The surface that the binder covers on this target, a PemK/MazF family toxin of a type II toxin-antitoxin system from Alphaproteobacteria, is a hydrophobic patch bordered by arginines. A helix supplies much of it, and neighbouring strand and loop residues complete it.

The target sequence is: MTDDLRPGTIIQYPYLWKWQQEHGETEGRKDRPVCVILAVRGSDGLTHLALLAISSRQPGSEQVAIEVPEIECRRGGLSDLKRAWITVSEYNYDIVERSFYLDAGEPLLGRFSRSFMMKLASAVSPLFRSGQARVDRTD

The starting design is a helical minibinder of 69 residues: MVEEIKKMNKSELKREYARLGRIFEADAEEEEQGGGEAKSDKAFDDAWTRFFSVHAQLLIVIEEEERRQ

Folding the sequences together gives this model.
């Protein structure tokens, strides 16, 4: 499972919302689908992940999200959701080799198309200019 | 890779961002049509990481320029 965490891969993950972190929470409240937006092998030999949350609820006023088209829900293993939104205003950061939250025994849910990933790219790439949108899961 | 990108000036970053954007648009179109010209997963993933790194650095350089103005 962890060797297959490439951009576009969908997995279950105990995502920690930025607002939860700001209220002192350190554990995600429940597993939810997430999309791997980046998977980078660093010079340290470790695989660094950026993960975007997927929800069946429309985003709140402080979040920016893109609705996931039905065909992409099927590709991503999200067909149980009637409607899905992927949040593009924040992300969780983790390291594959050190994560307490990645379960090697759990199957991948699916993978978004390259076309849909391109739609996400313009919305999320600005998040990586600073650490303000990043929620670290490594400490 | 990251060291190379940090050395690029604004014009270089803009050109590389545009170049990668055009490559991804073409690759995504080929994948959707089932064409054999789409990049392998490895080639796509490598280019994908570079795209984000270039864009992030471009925004940093722009912000630094505006702060100096």
């Amino acid at each position: 499972m962890t060797d297959d965490l490439r951009p576009g891969t969908i997995i279950q993950y105990p995502y920690l919302w930025k607002w939860q972190q700001e209220h002192g929470e350190t554990e995600g409240r429940k597993d939810r689908p997430v999309c791997v937006i980046l998977a980078v092998r660093g010079s340290d030999g470790l695989t660094h992940l950026a993960l975007l949350a997927i929800s069946s609820r429309q985003p709140g006023s402080e979040q920016v999200a893109i609705e996931v088209p039905e065909i992409e829900c099927r590709r991503g293993g999200l067909s149980d959701l009637k409607r899905a939104w992927i949040t593009v205003s924040e992300y969780n950061y983790d390291i594959v080799e050190r994560s307490f939250y990645l379960d090697a025994g759990e199957p991948l849910l699916g993978r978004f198309s390259r076309s849909f990933m391109m739609k996400l790219a313009s919305a999320v790439s600005p998040l990586f200019r600073s650490g303000q949108a990043r929620v670290d899961r490594t400490d | 890779m990251v060291e190379e990108i940090k050395k690029m000036n604004k014009s270089e970053l803009k050109r590389e961002y545009a170049r990668l954007g055009r490559i991804f648009e073409a690759d995504a179109e080929e994948e959707e049509q089932g064409g054999g010209e789409a990049k392998s997963d490895k080639a796509f993933d490598d280019a994908w990481t570079r795209f984000f790194s270039v864009h992030a650095q471009l925004l940093i350089v722009i912000e630094e320029e505006e702060r100096r103005q």

All structures and outcomes described here are computed predictions, with no measurement of affinity behind them.

The binder's third helix lies across the patch, placing Trp48 and Phe52 among target residues that include Pro7, Ile37, Leu38, Met117, Ala121 and Phe128. Its second helix approaches the target's Arg114 and Met118. Around the margin, acidic binder side chains pair with the target's Arg6, Arg111, Arg114 and Arg129. Each step makes changes to the binder and is compared with the reference, meaning the best design so far, which is initially the starting design.

The first step, Ala38Met/Glu63Val, is inferior by the score. In the reference, binder Ala38 only grazes target Arg114, while binder Glu63 forms a salt bridge with target Arg129. Valine cannot supply that charge, which may be the cost, but the variant has no reliable binding arrangement and neither change is tested alone.

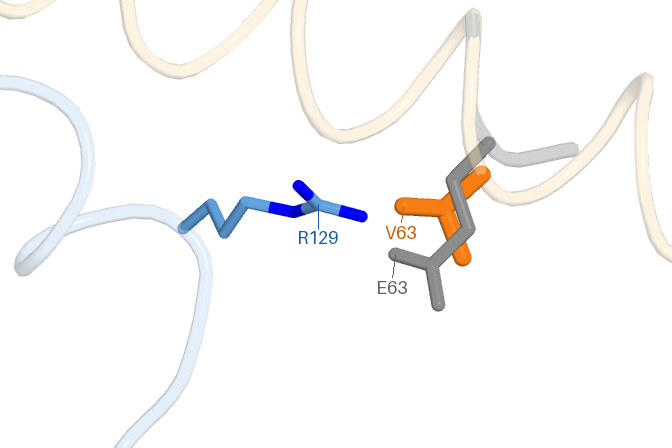
Glu63Val beside target Arg129, with the variant laid onto the reference pose, the old side chain gray, the new one orange and the target residue blue. These views use one predicted model apiece and draw its polar contacts as dashes; the text follows the consensus of the predictions, so the two can differ.

Asp45Asn/Ile60Leu comes out about level, so the reference stays. Binder Asp45 rests against the target's Arg6 and Pro7 and pairs with its Arg111, and binder Ile60 leans on target Arg129. Both replacements roughly preserve size, though asparagine removes a charge. The variant's placement is uncertain, so its contacts cannot explain the tie.

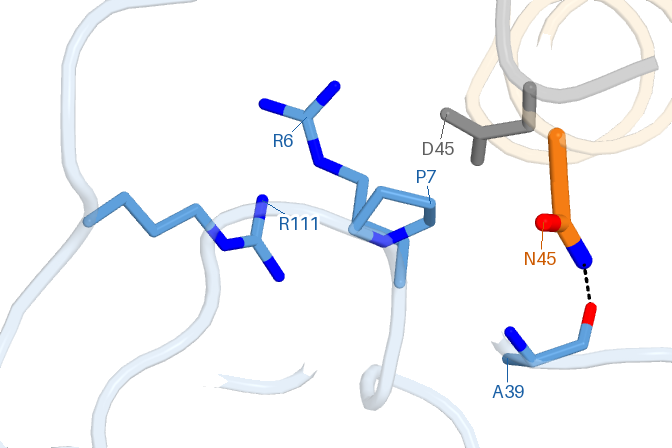
Asp45Asn with target Arg6, Pro7, Ala39 and Arg111.

With Trp48Tyr the design is far superior by the score and becomes the reference. Like tryptophan, tyrosine lies against the target's Pro7, Met117, Met118 and Ala121 and hydrogen-bonds to the backbone of its Ile37, but it also packs against Ile37. Elsewhere, binder Phe51 reaches target Met118, while binder Ala28 leaves the target's Arg114 and Ser115 and binder Glu31 loses its hydrogen bond to the Arg114 backbone. The smaller ring probably fits this site better while still offering a hydrogen-bond donor.

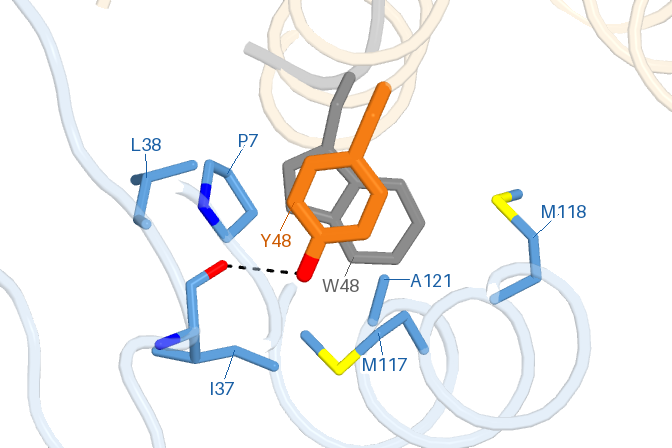
Trp48Tyr among target Pro7, Ile37, Leu38, Met117, Met118 and Ala121.

Ala38Gln/Asp45Gln is inferior to this new reference. Binder Gln38 finds no lasting partner, and Gln45 still touches target Arg6 but lacks the salt bridge that aspartate now makes there. Target Arg114 also loses its salt bridge to binder Glu31 and its hydrogen bond to the backbone of binder Lys39. Poorer charge pairing along the margin is a plausible cause.

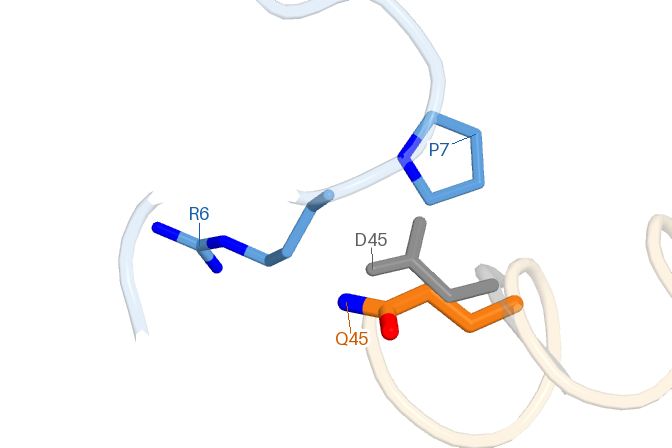
Asp45Gln next to target Arg6 and Pro7.

Phe52Arg proves far inferior by the score. The binder's phenylalanine sits among the target's Ile37, Leu38, Ala121, Val124, Ser125 and Phe128, a largely nonpolar setting. No dependable pose emerges for the arginine variant, presumably because burying a charged group without a partner is costly.

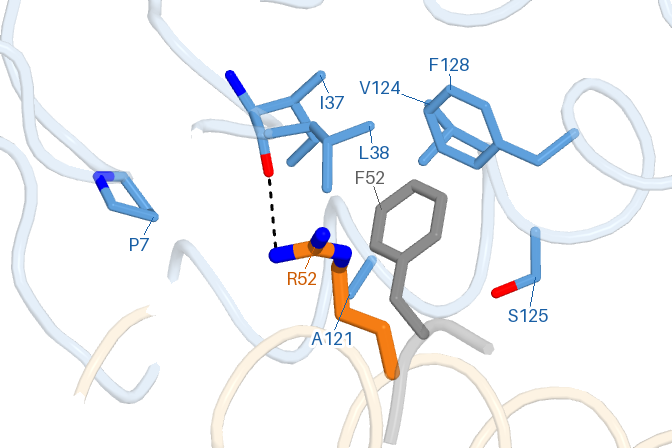
Phe52Arg with target Pro7, Ile37, Leu38, Ala121, Val124, Ser125 and Phe128.

The next step, Asp27Trp, gives an inferior design. Aspartate on the binder's second helix forms a salt bridge with target Arg114, whereas tryptophan makes no persistent contact with the target. The change seems to surrender an interaction and put nothing useful in its place.

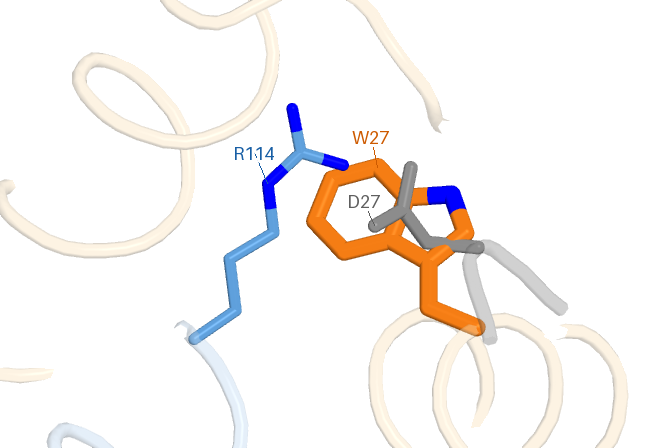
Asp27Trp near target Arg114.

By the score, Phe52Tyr is inferior. Tyrosine touches the same target residues as phenylalanine, and the backbone of binder Ser40 even gains a hydrogen bond to target Arg114, so the contacts do not explain the result. One possibility is that the added hydroxyl sheds its water without finding a partner in these nonpolar surroundings.

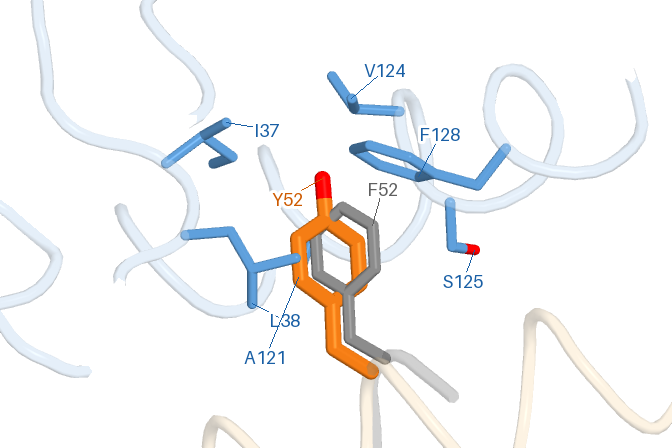
Phe52Tyr among target Ile37, Leu38, Ala121, Val124, Ser125 and Phe128.

Phe44Asn is inferior by a wide margin. Binder Phe44 lies against target Arg114, whose long side chain and flat charged group make a good partner for an aromatic ring. Short, polar asparagine is unlikely to replace that surface, although the variant cannot be positioned with enough certainty to show this.

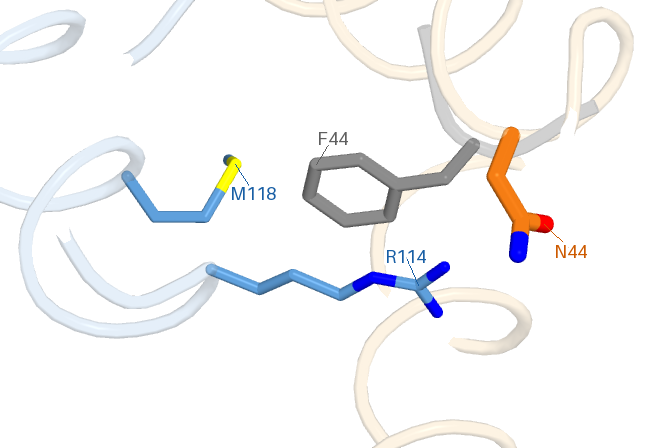
Phe44Asn, laid onto the reference pose, with target Arg114 and Met118.

The score places Tyr48Arg as far inferior. Binder Tyr48 combines nonpolar packing with a hydrogen bond to the backbone of target Ile37. Arginine can also donate hydrogen bonds, but its charge probably suits neither the hydrophobic patch nor the target arginines around it. No trustworthy model of the complex results.

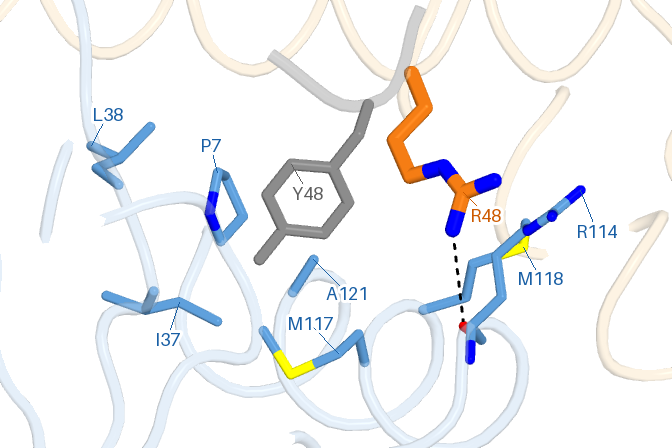
Tyr48Arg with target Pro7, Ile37, Leu38, Arg114, Met117, Met118 and Ala121.

Tyr48Leu, at the same position, is also far inferior. Leucine keeps contact with target Pro7 alone, giving up the packing on Ile37, Met117, Met118 and Ala121 along with the backbone hydrogen bond. At target Arg114, the salt bridge from binder Glu31 disappears and a backbone hydrogen bond from binder Ser40 appears. Hydrophobic character by itself seems insufficient at position 48.

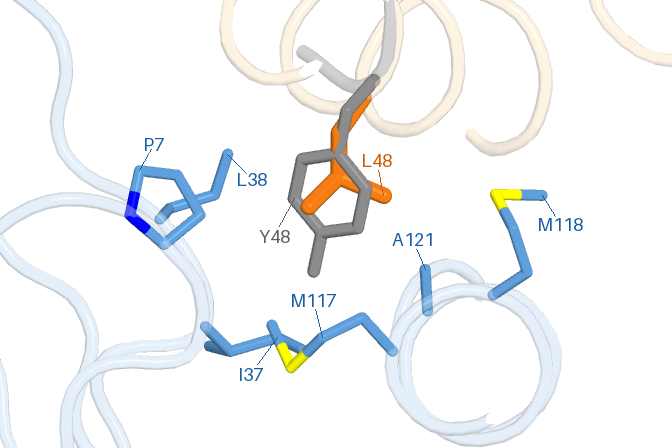
Tyr48Leu among target Pro7, Ile37, Leu38, Met117, Met118 and Ala121.

Combining Asp27Asn/Glu63Asp yields a variant that is inferior by the score. Binder Asn27 hydrogen-bonds to target Arg114 in place of the salt bridge, and the shorter Asp63 still pairs with target Arg129 but no longer packs against it. Among other shifts, the binder's Tyr48 and Phe51 both lose touch with target Met118. Several small losses may add up, and the share of each change is unknown.

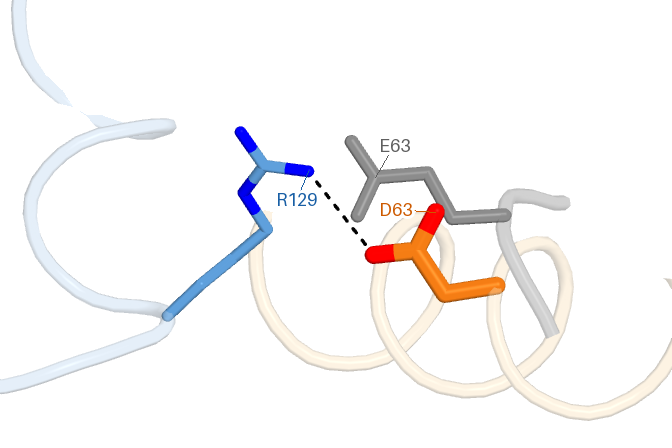
Glu63Asp beside target Arg129.

Val2Ile/Leu59Met leaves the score essentially unchanged and is not carried forward. Binder position 2 has no sustained contact with the target in either form. Met59 keeps leucine's contact with target Pro126 but not with Arg129, which also loses the packing of binder Glu63. Binder Ala28 meanwhile regains target Ser115, perhaps offsetting these losses.

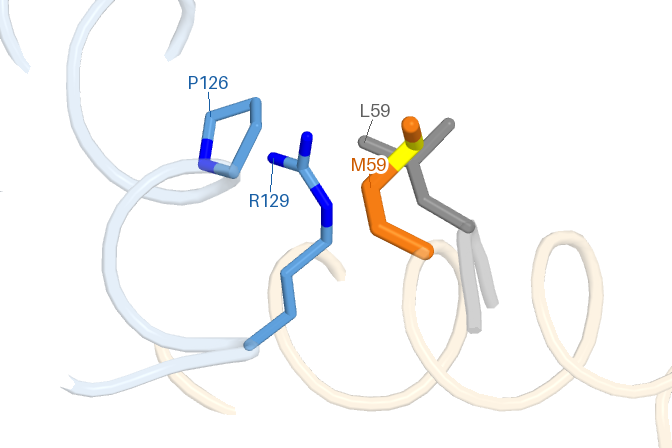
Leu59Met with target Pro126 and Arg129.

Asp41Phe/Thr49Asn is far inferior to the reference. Binder Asp41 forms salt bridges with the target's Arg6 and Arg114, whereas binder Thr49 merely brushes the target's Leu38, Ala39 and Val40. Removing the acid between the arginines is the likelier cause, but the changes come together and the variant's pose is unresolved.

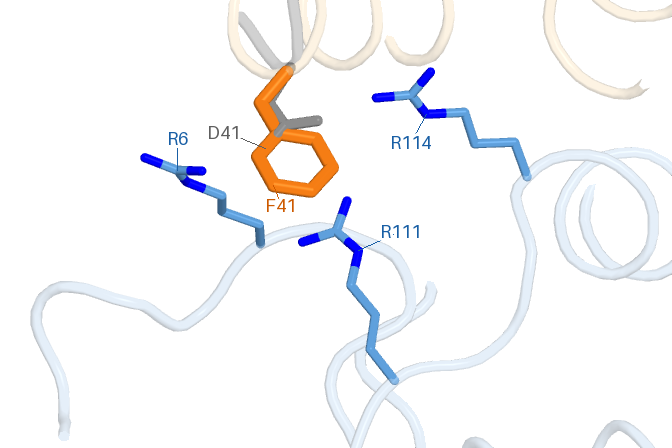
Asp41Phe with target Arg6, Arg111 and Arg114.

For Tyr48His/Ile60Leu, the result is far inferior by the score. Histidine preserves the hydrogen bond to the backbone of target Ile37 but packs only against target Pro7, and binder Leu60 scarcely reaches target Arg129. Since Ile60Leu is also part of the earlier tie, suspicion falls mainly on histidine. Apparently the hydrogen bond is not enough without tyrosine's broad packing.

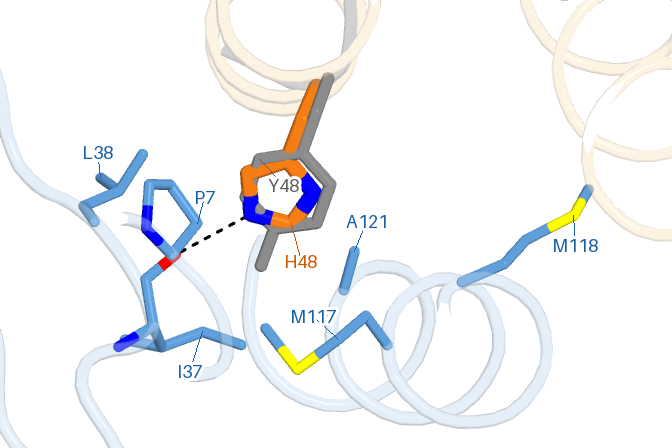
Tyr48His among target Pro7, Ile37, Leu38, Met117, Met118 and Ala121.

Phe24Leu/Asp27Leu is far superior by the score, and both changes enter the reference. Binder Leu24 keeps the contact with target Met118, and Leu27 trades the salt bridge to target Arg114 for a backbone hydrogen bond. Binder Ala28 now settles against the target's Arg114 and Ser115, and binder Glu31 again bonds to the Arg114 backbone. In exchange, binder Lys39 loses its bond to Arg114, and the binder's Tyr48 and Phe51 leave Met118. The second helix may sit more snugly, though neither change can be credited separately. The salt bridge at position 27 is evidently dispensable in this setting.

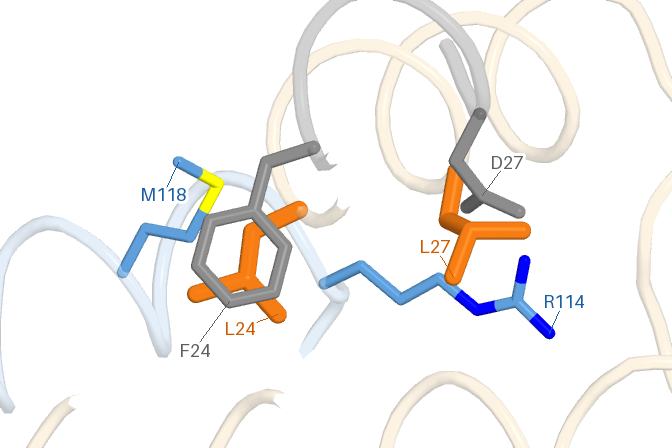
Phe24Leu/Asp27Leu with target Arg114 and Met118.

Against that reference, Phe44Val/Glu63Thr is far inferior. It removes the ring that rests on target Arg114 and the acid that pairs with target Arg129, and the complex can no longer be modelled convincingly. Either loss could matter, but the result agrees with Phe44Asn in suggesting that binder position 44 needs a large side chain.

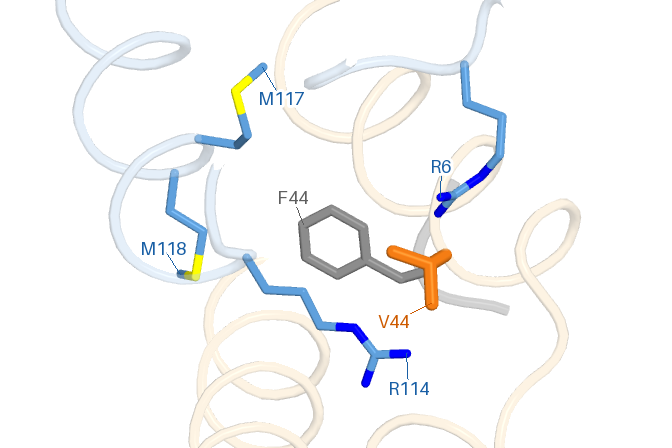
Phe44Val, laid onto the reference pose, with target Arg6, Arg114, Met117 and Met118.

Phe52Met/Ala56Asp ranks as inferior by the score. Methionine retains the target's Leu38, Ala121 and Phe128 but misses Ile37, Val124 and Ser125. Binder Asp56 exchanges alanine's packing on target Phe128 for a backbone hydrogen bond with Ser125. A slimmer side chain in the patch and a new charge beside it could each contribute.

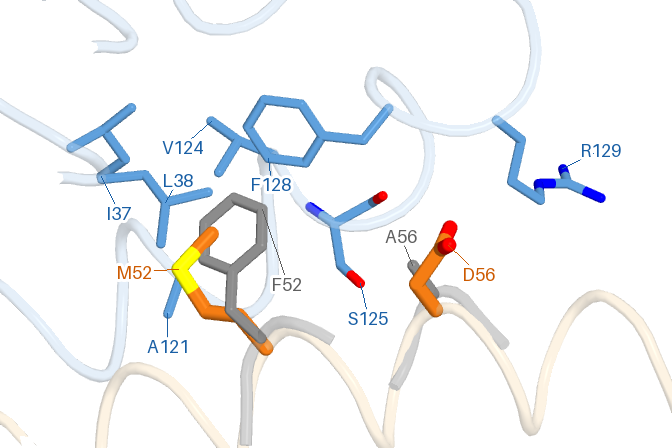
Phe52Met/Ala56Asp with target Ile37, Leu38, Ala121, Val124, Ser125, Phe128 and Arg129.

Glu37Thr/Ser53Phe is superior by the score and becomes the reference. Binder position 37, in a loop, only skims target Arg114 before and after. Binder Ser53 has no stable target contact, but phenylalanine reaches the target's strand residues Leu38 and Val40, and binder Asp45 also gains contact with target Pro7. Wider hydrophobic coverage by Phe53 is the likely explanation, although that change is not tested alone.

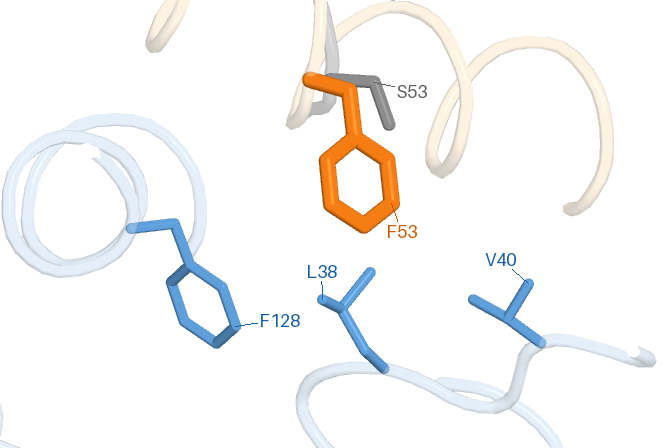
Ser53Phe with target Leu38, Val40 and Phe128.

This design, carrying Phe24Leu/Asp27Leu/Glu37Thr/Trp48Tyr/Ser53Phe, is the best of the series. It is far superior to the starting design by the score, and its interface is predicted with confidence.

Its sequence is: MVEEIKKMNKSELKREYARLGRILEALAEEEEQGGGTAKSDKAFDDAYTRFFFVHAQLLIVIEEEERRQ

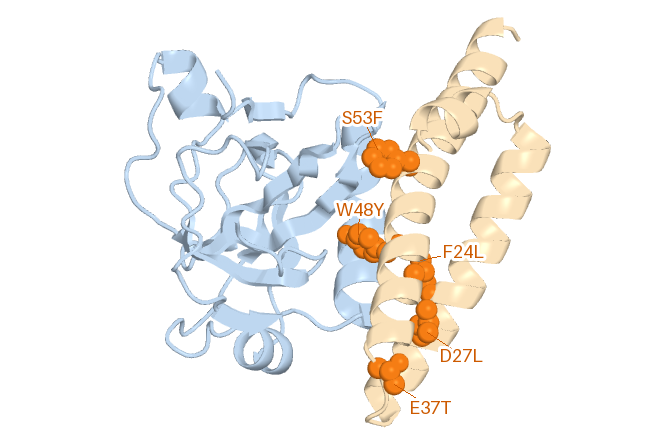
The whole final complex, with the target pale blue, the binder pale orange and the side chains that differ from the start as orange spheres.

Against this target, the predictions favor a helix with an aromatic centre and acidic edges. Binder position 48 does best with tyrosine, which packs broadly while hydrogen-bonding to the backbone of target Ile37. Position 52 prefers phenylalanine in the nonpolar patch, and position 44 a phenylalanine against target Arg114. With less certainty, because the evidence comes from paired changes, the predictions also favor phenylalanine at 53 over the target's Leu38 and Val40, alanine at 56, and leucines at 24 and 27.

At the edges, the favored design keeps the binder's Asp41 and Asp45 at target Arg6, its Glu31 and Asp41 at target Arg114, and its Glu63 at target Arg129, though none of these acids is varied alone. For predicted binding, the things to avoid are a charge or a smaller side chain at 48, a charge or hydroxyl at 52, a small residue at 44, and giving up a salt bridge without gaining packing in return.